Fitting a minibinder to a helical face of a TolC family protein

A helical surface that mixes oily and polar side chains poses a double problem: a binder must cover the hydrocarbon without stranding groups that would otherwise bond to water. The site here, on a TolC family protein from Bacteroidales, was such a surface. All structures and outcomes described here were predicted by computer, and none was measured in an experiment.

Target sequence (possibly one domain of the protein): MVCRGGRKVQLGSLWKNKHHIRQARAEHRQSWEALALAREGVENAVQANYTNLLTSYTEVKTQQKQVELANQNYSVVQNRYQNDLALLTDMVDASNMKLSAEMALVNARIGMLYNFYTLKYVTNTL

Starting binder, a 94-residue minibinder: MEKEVKKLMKAVKKLLKDIDEENYKEVKKAQKKFRKAIRKGGEKEIDSILEPQERKFKMFSEYKDENEELFKLFLRKYLRILKLIEPELKKESS

Folding the sequences together gives this model.
């Protein structure tokens, strides 16, 4: 029987309707719980990405200091070399150390840039 | 040896200003000529310094399209080392 505006017809229909109502409430509750877990997952991802950005910023600062130290060492070795107190190979070693520090800083900056855009992407998806 | 190192330094400076295949090949050619002159002149210490630089030049050149900044950093170091070597060749010319 087609119900007009919700008139229920038979006792069997009442049993079916009660069962469907309970099932719909359980599915609704499961849907809300799934939504809550999804929201918590987004919040955790944002926090993890923020931590990654902070860590990469610290890494950039560390590598900036290492470049500064390598430049100071290069200047010291260069002065000693000009005064015949250091060998040519000492200058080559200092130059290699300076390059290593400069490359580490480049890599740290790229890593921080990646983490910045990753955080921006995650926050833009909510 | 002095002529060859100056040609190599000029080629490296040109490559540093403009990263392209022709300038890369010019550096490779100048490397071979300089290395040959160093070995003929018996400069063993300088030869031992040059060998790893040339190996690394080839290695870092693989970044010239993908990460030009790293290749340029190497080229600046390479040029600094050549600038250190040049006056040593003048001291030991006989």
């Amino acid at each position: 029987m087609v119900c007009r505006g919700g008139r229920k017809v038979q006792l069997g229909s009442l049993w079916k309707n009660k069962h469907h109502i309970r099932q719909a409430r359980a599915e609704h509750r499961q849907s809300w719980e799934a939504l809550a877990l999804a929201r918590e997952g987004v919040e955790n991802a944002v926090q993890a990405n923020y931590t990654n950005l902070l860590t990469s910023y610290t890494e950039v600062k560390t590598q900036q200091k290492q470049v500064e130290l390598a430049n100071q060492n290069y200047s010291v070795v260069q002065n000693r070399y000009q005064n015949d107190l250091a060998l040519l190979t000492d200058m080559v070693d200092a130059s290699n150390m300076k390059l290593s520090a400069e490359m580490a800083l480049v890599n740290a900056r790229i890593g921080m840039l990646y983490n910045f855009y990753t955080l921006k992407y995650v926050t833009n998806t909510l | 040896m002095e002529k060859e190192v100056k040609k190599l330094m000029k080629a490296v400076k040109k490559l540093l200003k403009d990263i392209d295949e022709e300038n890369y090949k010019e550096v490779k050619k100048a490397q071979k000529k300089f290395r040959k002159a160093i070995r003929k002149g018996g400069e063993k210490e300088i030869d031992s310094i040059l060998e790893p630089q040339e190996r690394k030049f080839k290695m870092f050149s693989e970044y010239k399209d993908e990460n030009e900044e790293l290749f340029k950093l190497f080229l600046r170091k390479y040029l600094r080392i050549l600038k250190l070597i040049e006056p040593e060749l003048k001291k030991e010319s006989s």

The starting binder met the target with its third and fourth helices. Each new design was made from the best so far, called the template, and compared with it.

The first design combined Q53F and N67F and ranked worse. Binder Q53, on helix 3, had grazed target V92 and N96, while N67, on helix 4, had grazed target I110. With two large aromatic rings replacing these amides, no reliable binding pose emerged, and neither substitution could be blamed individually.

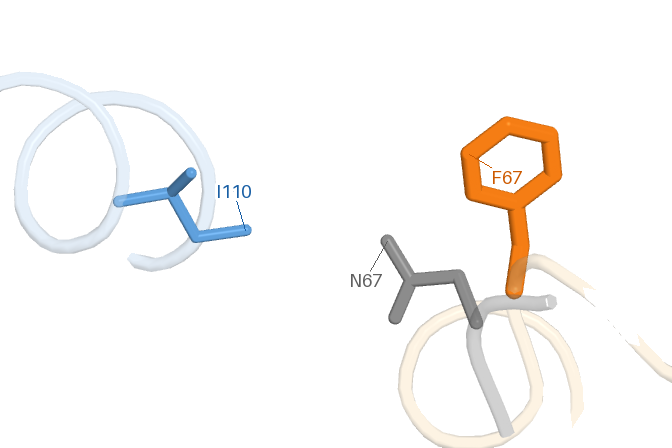
N67F near target I110, with the variant laid onto the earlier pose, the old side chain in gray, the new one in orange and the target in blue. In every panel, a dashed line is a polar contact in that particular model; only those that persist from model to model count as bonds in the text.

N67K on its own ranked better and became the template. The asparagine's light touch on target I110 disappeared, and the lysine made no lasting contact with the target, so the contacts did not explain the gain.

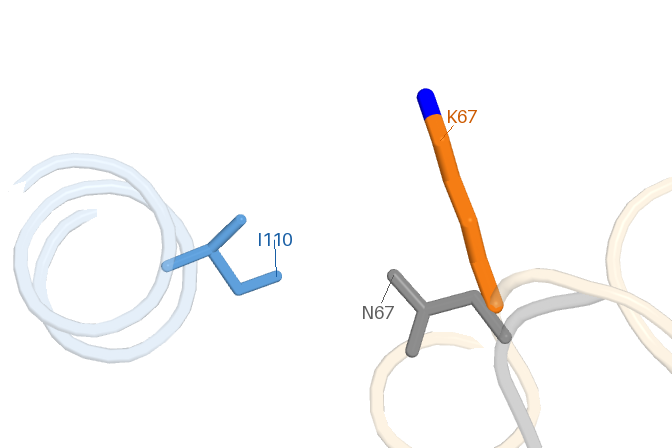
N67K beside target I110.

With L84F, the ranking became far worse. The leucine on binder helix 4 had rested against target L88 and M91, whereas the variant could not be placed with confidence. Phenylalanine is also hydrophobic, but its broad, rigid ring probably fitted this patch poorly.

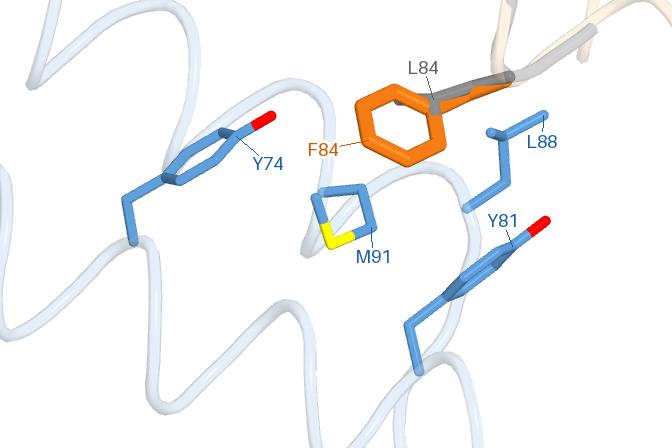
L84F with target Y74, Y81, L88 and M91.

Pairing E62P with K67N produced a design that ranked better, and it took over as the template. Neither position held a steady target contact before or after, and binder F60 stopped packing against target M103. Because K67N restored the original asparagine, this design differed from the start only by E62P, which therefore accounted for its advantage over the start. Proline restricts the backbone and may have steadied the loop in which it sat.

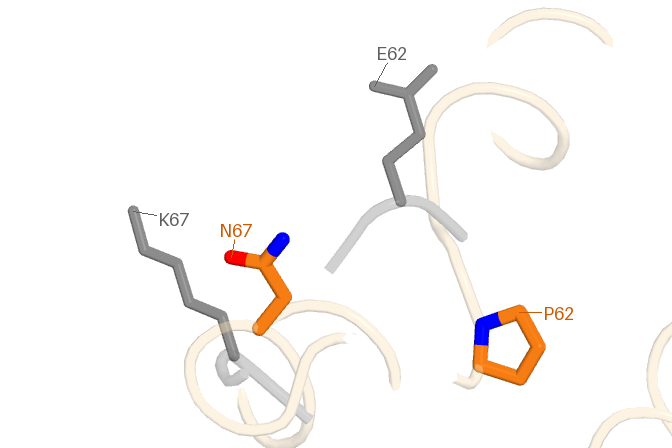
E62P and K67N, with the old binder laid onto the new pose and no target residue near enough to draw.

L73A ranked far worse. From binder helix 4, the leucine had packed against target E102 and M103. Alanine keeps only a methyl group, and the loss of a dependable pose suggested that the missing hydrocarbon had helped seat the helix.

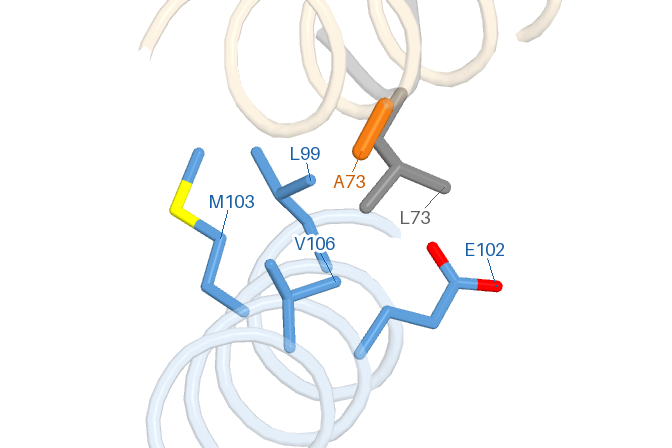
L73A with target L99, E102, M103 and V106.

One helical turn along, K77I also ranked far worse. The binder's lysine had lain against target S95 and L99 and hydrogen-bonded to N96, but the isoleucine variant had no convincing placement. Isoleucine branches right beside the backbone, and that bulk may have been harder to accommodate than a slender, flexible chain.

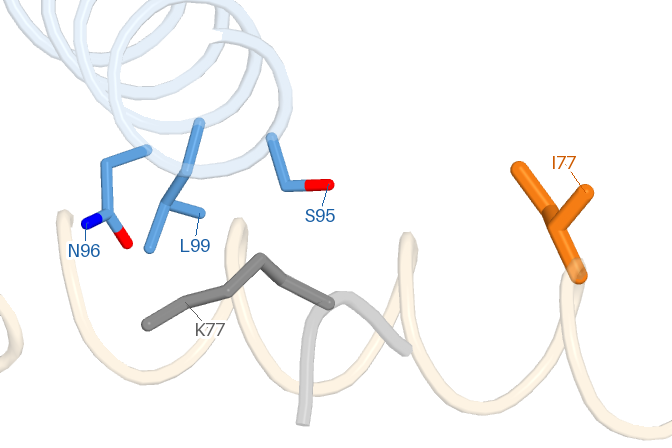
K77I near target S95, N96 and L99, with the variant laid onto the earlier pose.

Q53N left the ranking about the same, and the template was kept. Shortening the binder's amide side chain by one carbon removed its faint contacts with target V92 and N96, and binder E45 also came away from target T89. Those contacts appeared dispensable in this design.

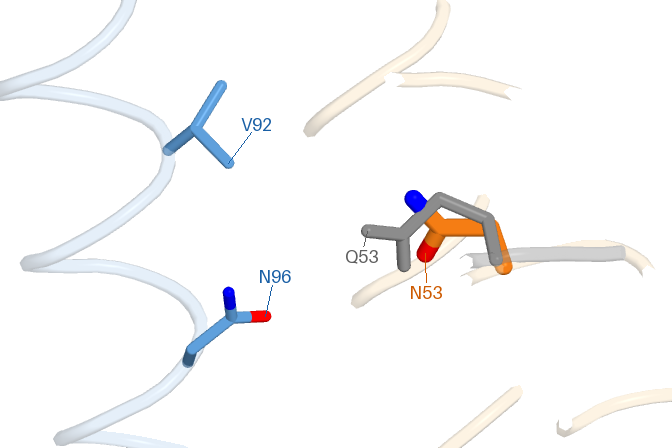
Q53N beside target V92 and N96.

The design carrying E88A ranked far worse. The glutamate on binder helix 4 had hydrogen-bonded to target Y81, while alanine only brushed target L88. A carboxylate is a good acceptor for a tyrosine hydroxyl, and this bond probably secured one end of the interface.

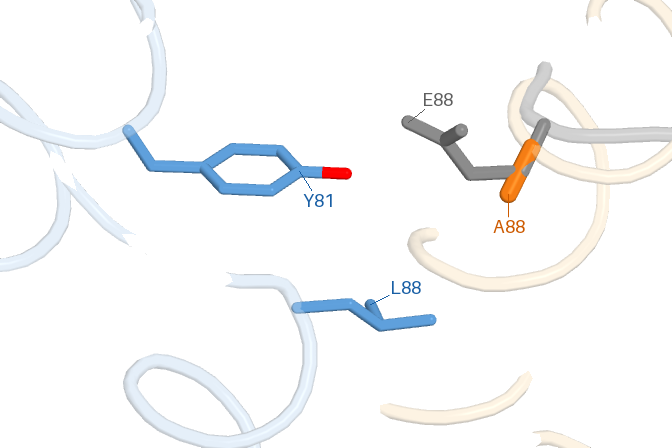
E88A with target Y81 and L88.

L70V ranked worse. Like the leucine it replaced on binder helix 4, valine packed against target M103 and V106, so a change of partners was not the cause. Valine is shorter and less favorable in a helix, and either property could have loosened the fit.

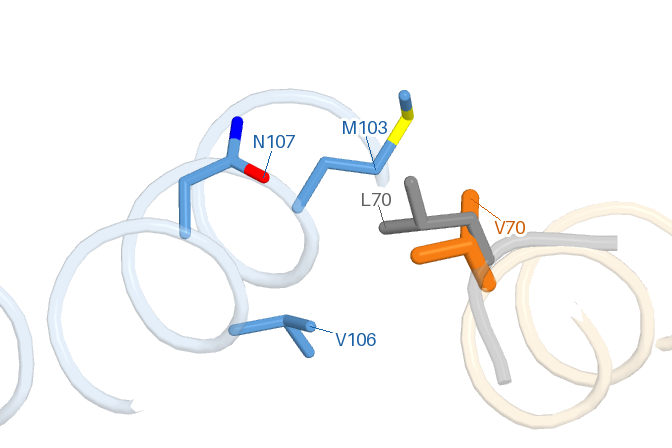
L70V with target M103, V106 and N107.

A far worse ranking followed L73D. The leucine's packing on target E102 and M103 gave way to an uncertain pose. Aspartate offers little hydrocarbon, and its negative charge would have sat near that of E102, a likely further cost.

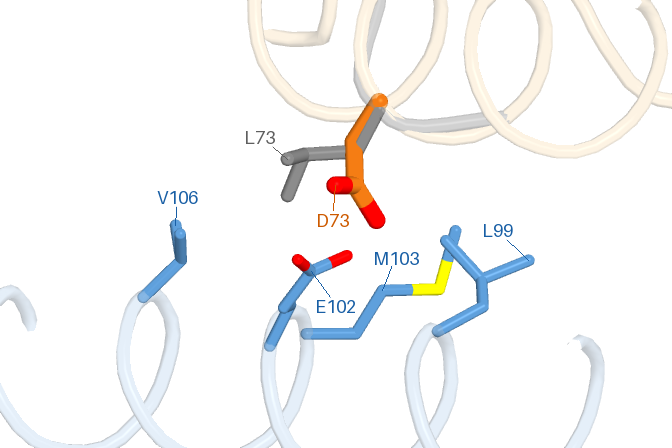
L73D near target L99, E102, M103 and V106, with the variant laid onto the earlier pose.

Together, E69D and L73R ranked far worse. Binder E69 had leaned on target V106 and L73 on E102 and M103, but the variant found no trustworthy pose. Arginine could in principle pair with E102, yet it meant giving up the leucine, while aspartate shortened the reach toward V106. Their separate effects remained unknown.

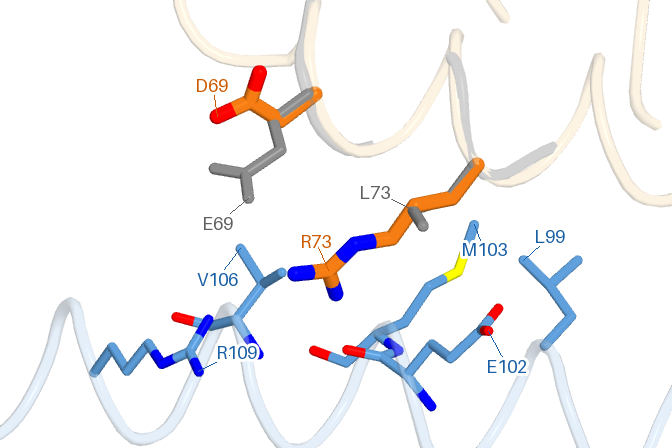
L73R and E69D near target L99, E102, M103, V106 and R109, with the variant laid onto the earlier pose.

F74H ranked worse. On binder helix 4, both rings made only glancing contact with target L99 and M103, and the variant even gained a hydrogen bond from binder R80 to target S95. The contacts thus gave no clear reason, although the more polar histidine may have suited these oily neighbors less well.

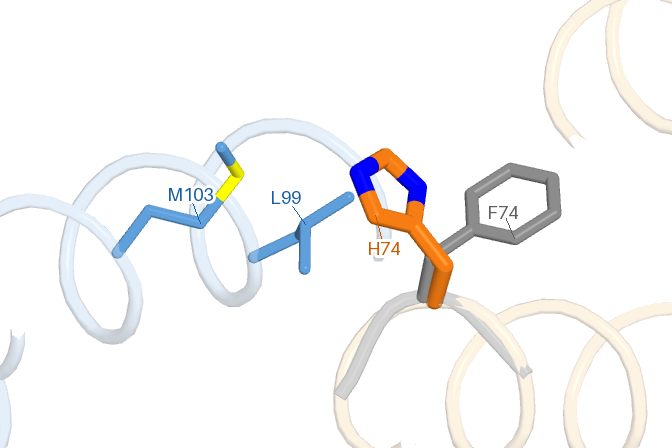
F74H beside target L99 and M103.

On binder helix 3, E45S gave a design that ranked worse. Glutamate had packed against target T89, and the shorter serine kept no regular contact. Since the Q53N design had lost the same contact without penalty, another factor may have contributed, such as serine's weaker preference for helices.

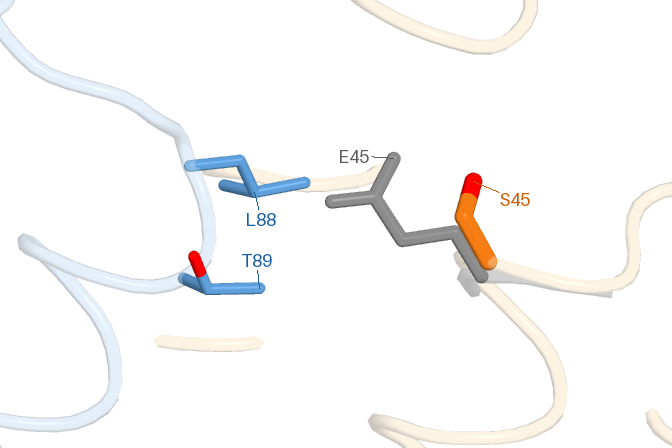
E45S with target L88 and T89.

L73E ranked far worse. Although longer than aspartate, glutamate likewise yielded no reliable pose in place of the leucine's contacts with target E102 and M103. Charge repulsion may have contributed, but neutral alanine had also fared badly, making lost hydrophobic packing the likeliest common cause.

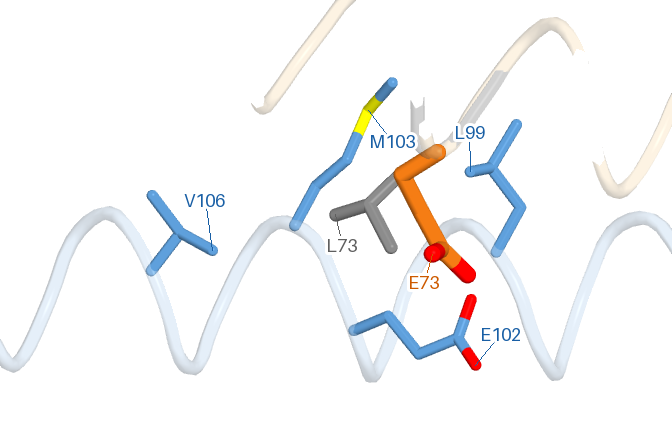
L73E near target L99, E102, M103 and V106, with the variant laid onto the earlier pose.

The substitution K77W ranked far worse. Tryptophan preserved the lysine's packing on target S95 and L99, and traded the hydrogen bond to N96 for one to the backbone of S95. These plausible contacts did not account for the drop, but the large ring may have hindered the helices from settling together.

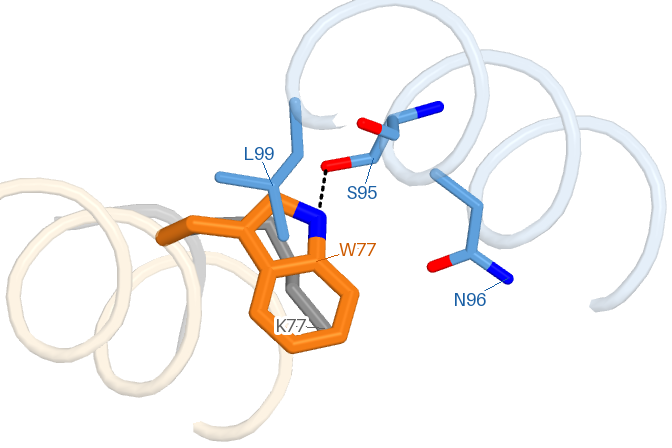
K77W with target S95, N96 and L99.

K77S ranked better and became the template. Serine still touched target L99, but gave up the lysine's packing on S95 and its hydrogen bond to N96. Other binder residues took over: Q53 bonded to N96, and R80 bonded to both the side chain and the backbone of S95. A small residue probably left room for these neighbors, a reading consistent with the poor showing of isoleucine and tryptophan.

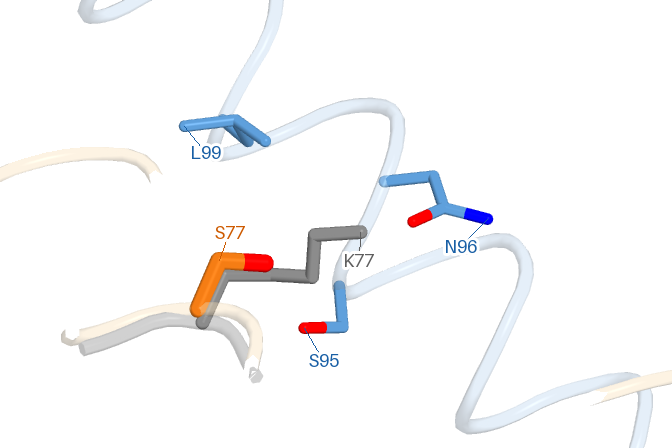
K77S with target S95, N96 and L99.

This design was the best overall. Carrying just E62P and K77S, it ranked far better than the start, and its interface was predicted with confidence.

Final binder sequence: MEKEVKKLMKAVKKLLKDIDEENYKEVKKAQKKFRKAIRKGGEKEIDSILEPQERKFKMFSPYKDENEELFKLFLRSYLRILKLIEPELKKESS

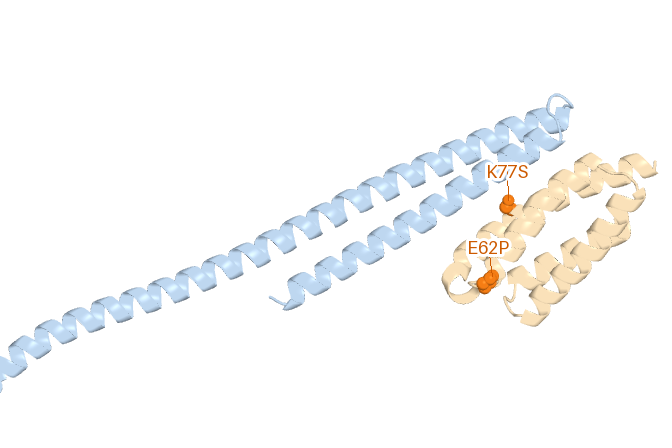
The final complex, with the target in pale blue, the binder in pale orange and side chains that differ from the start as orange spheres.

For this target, the predictions favored an interface carried mainly by binder helix 4. They preferred leucine at 73 against target E102 and M103, at 70 against M103 and V106, and at 84 against M91, with phenylalanine nearby at 74. Binder I49 and I81 covered target V92, although neither was varied. Among polar residues, they favored glutamate at 88 to bond with target Y81, glutamate at 45 beside T89, and a small serine at 77, with Q53 and R80 bonding to target N96 and S95. Away from the interface, proline suited the loop at 62. The changes to avoid, by these predictions, were alanine or a charged residue at 73, a bulky hydrophobic residue at 77, phenylalanine at 84, and shorter side chains at 45, 70 or 88.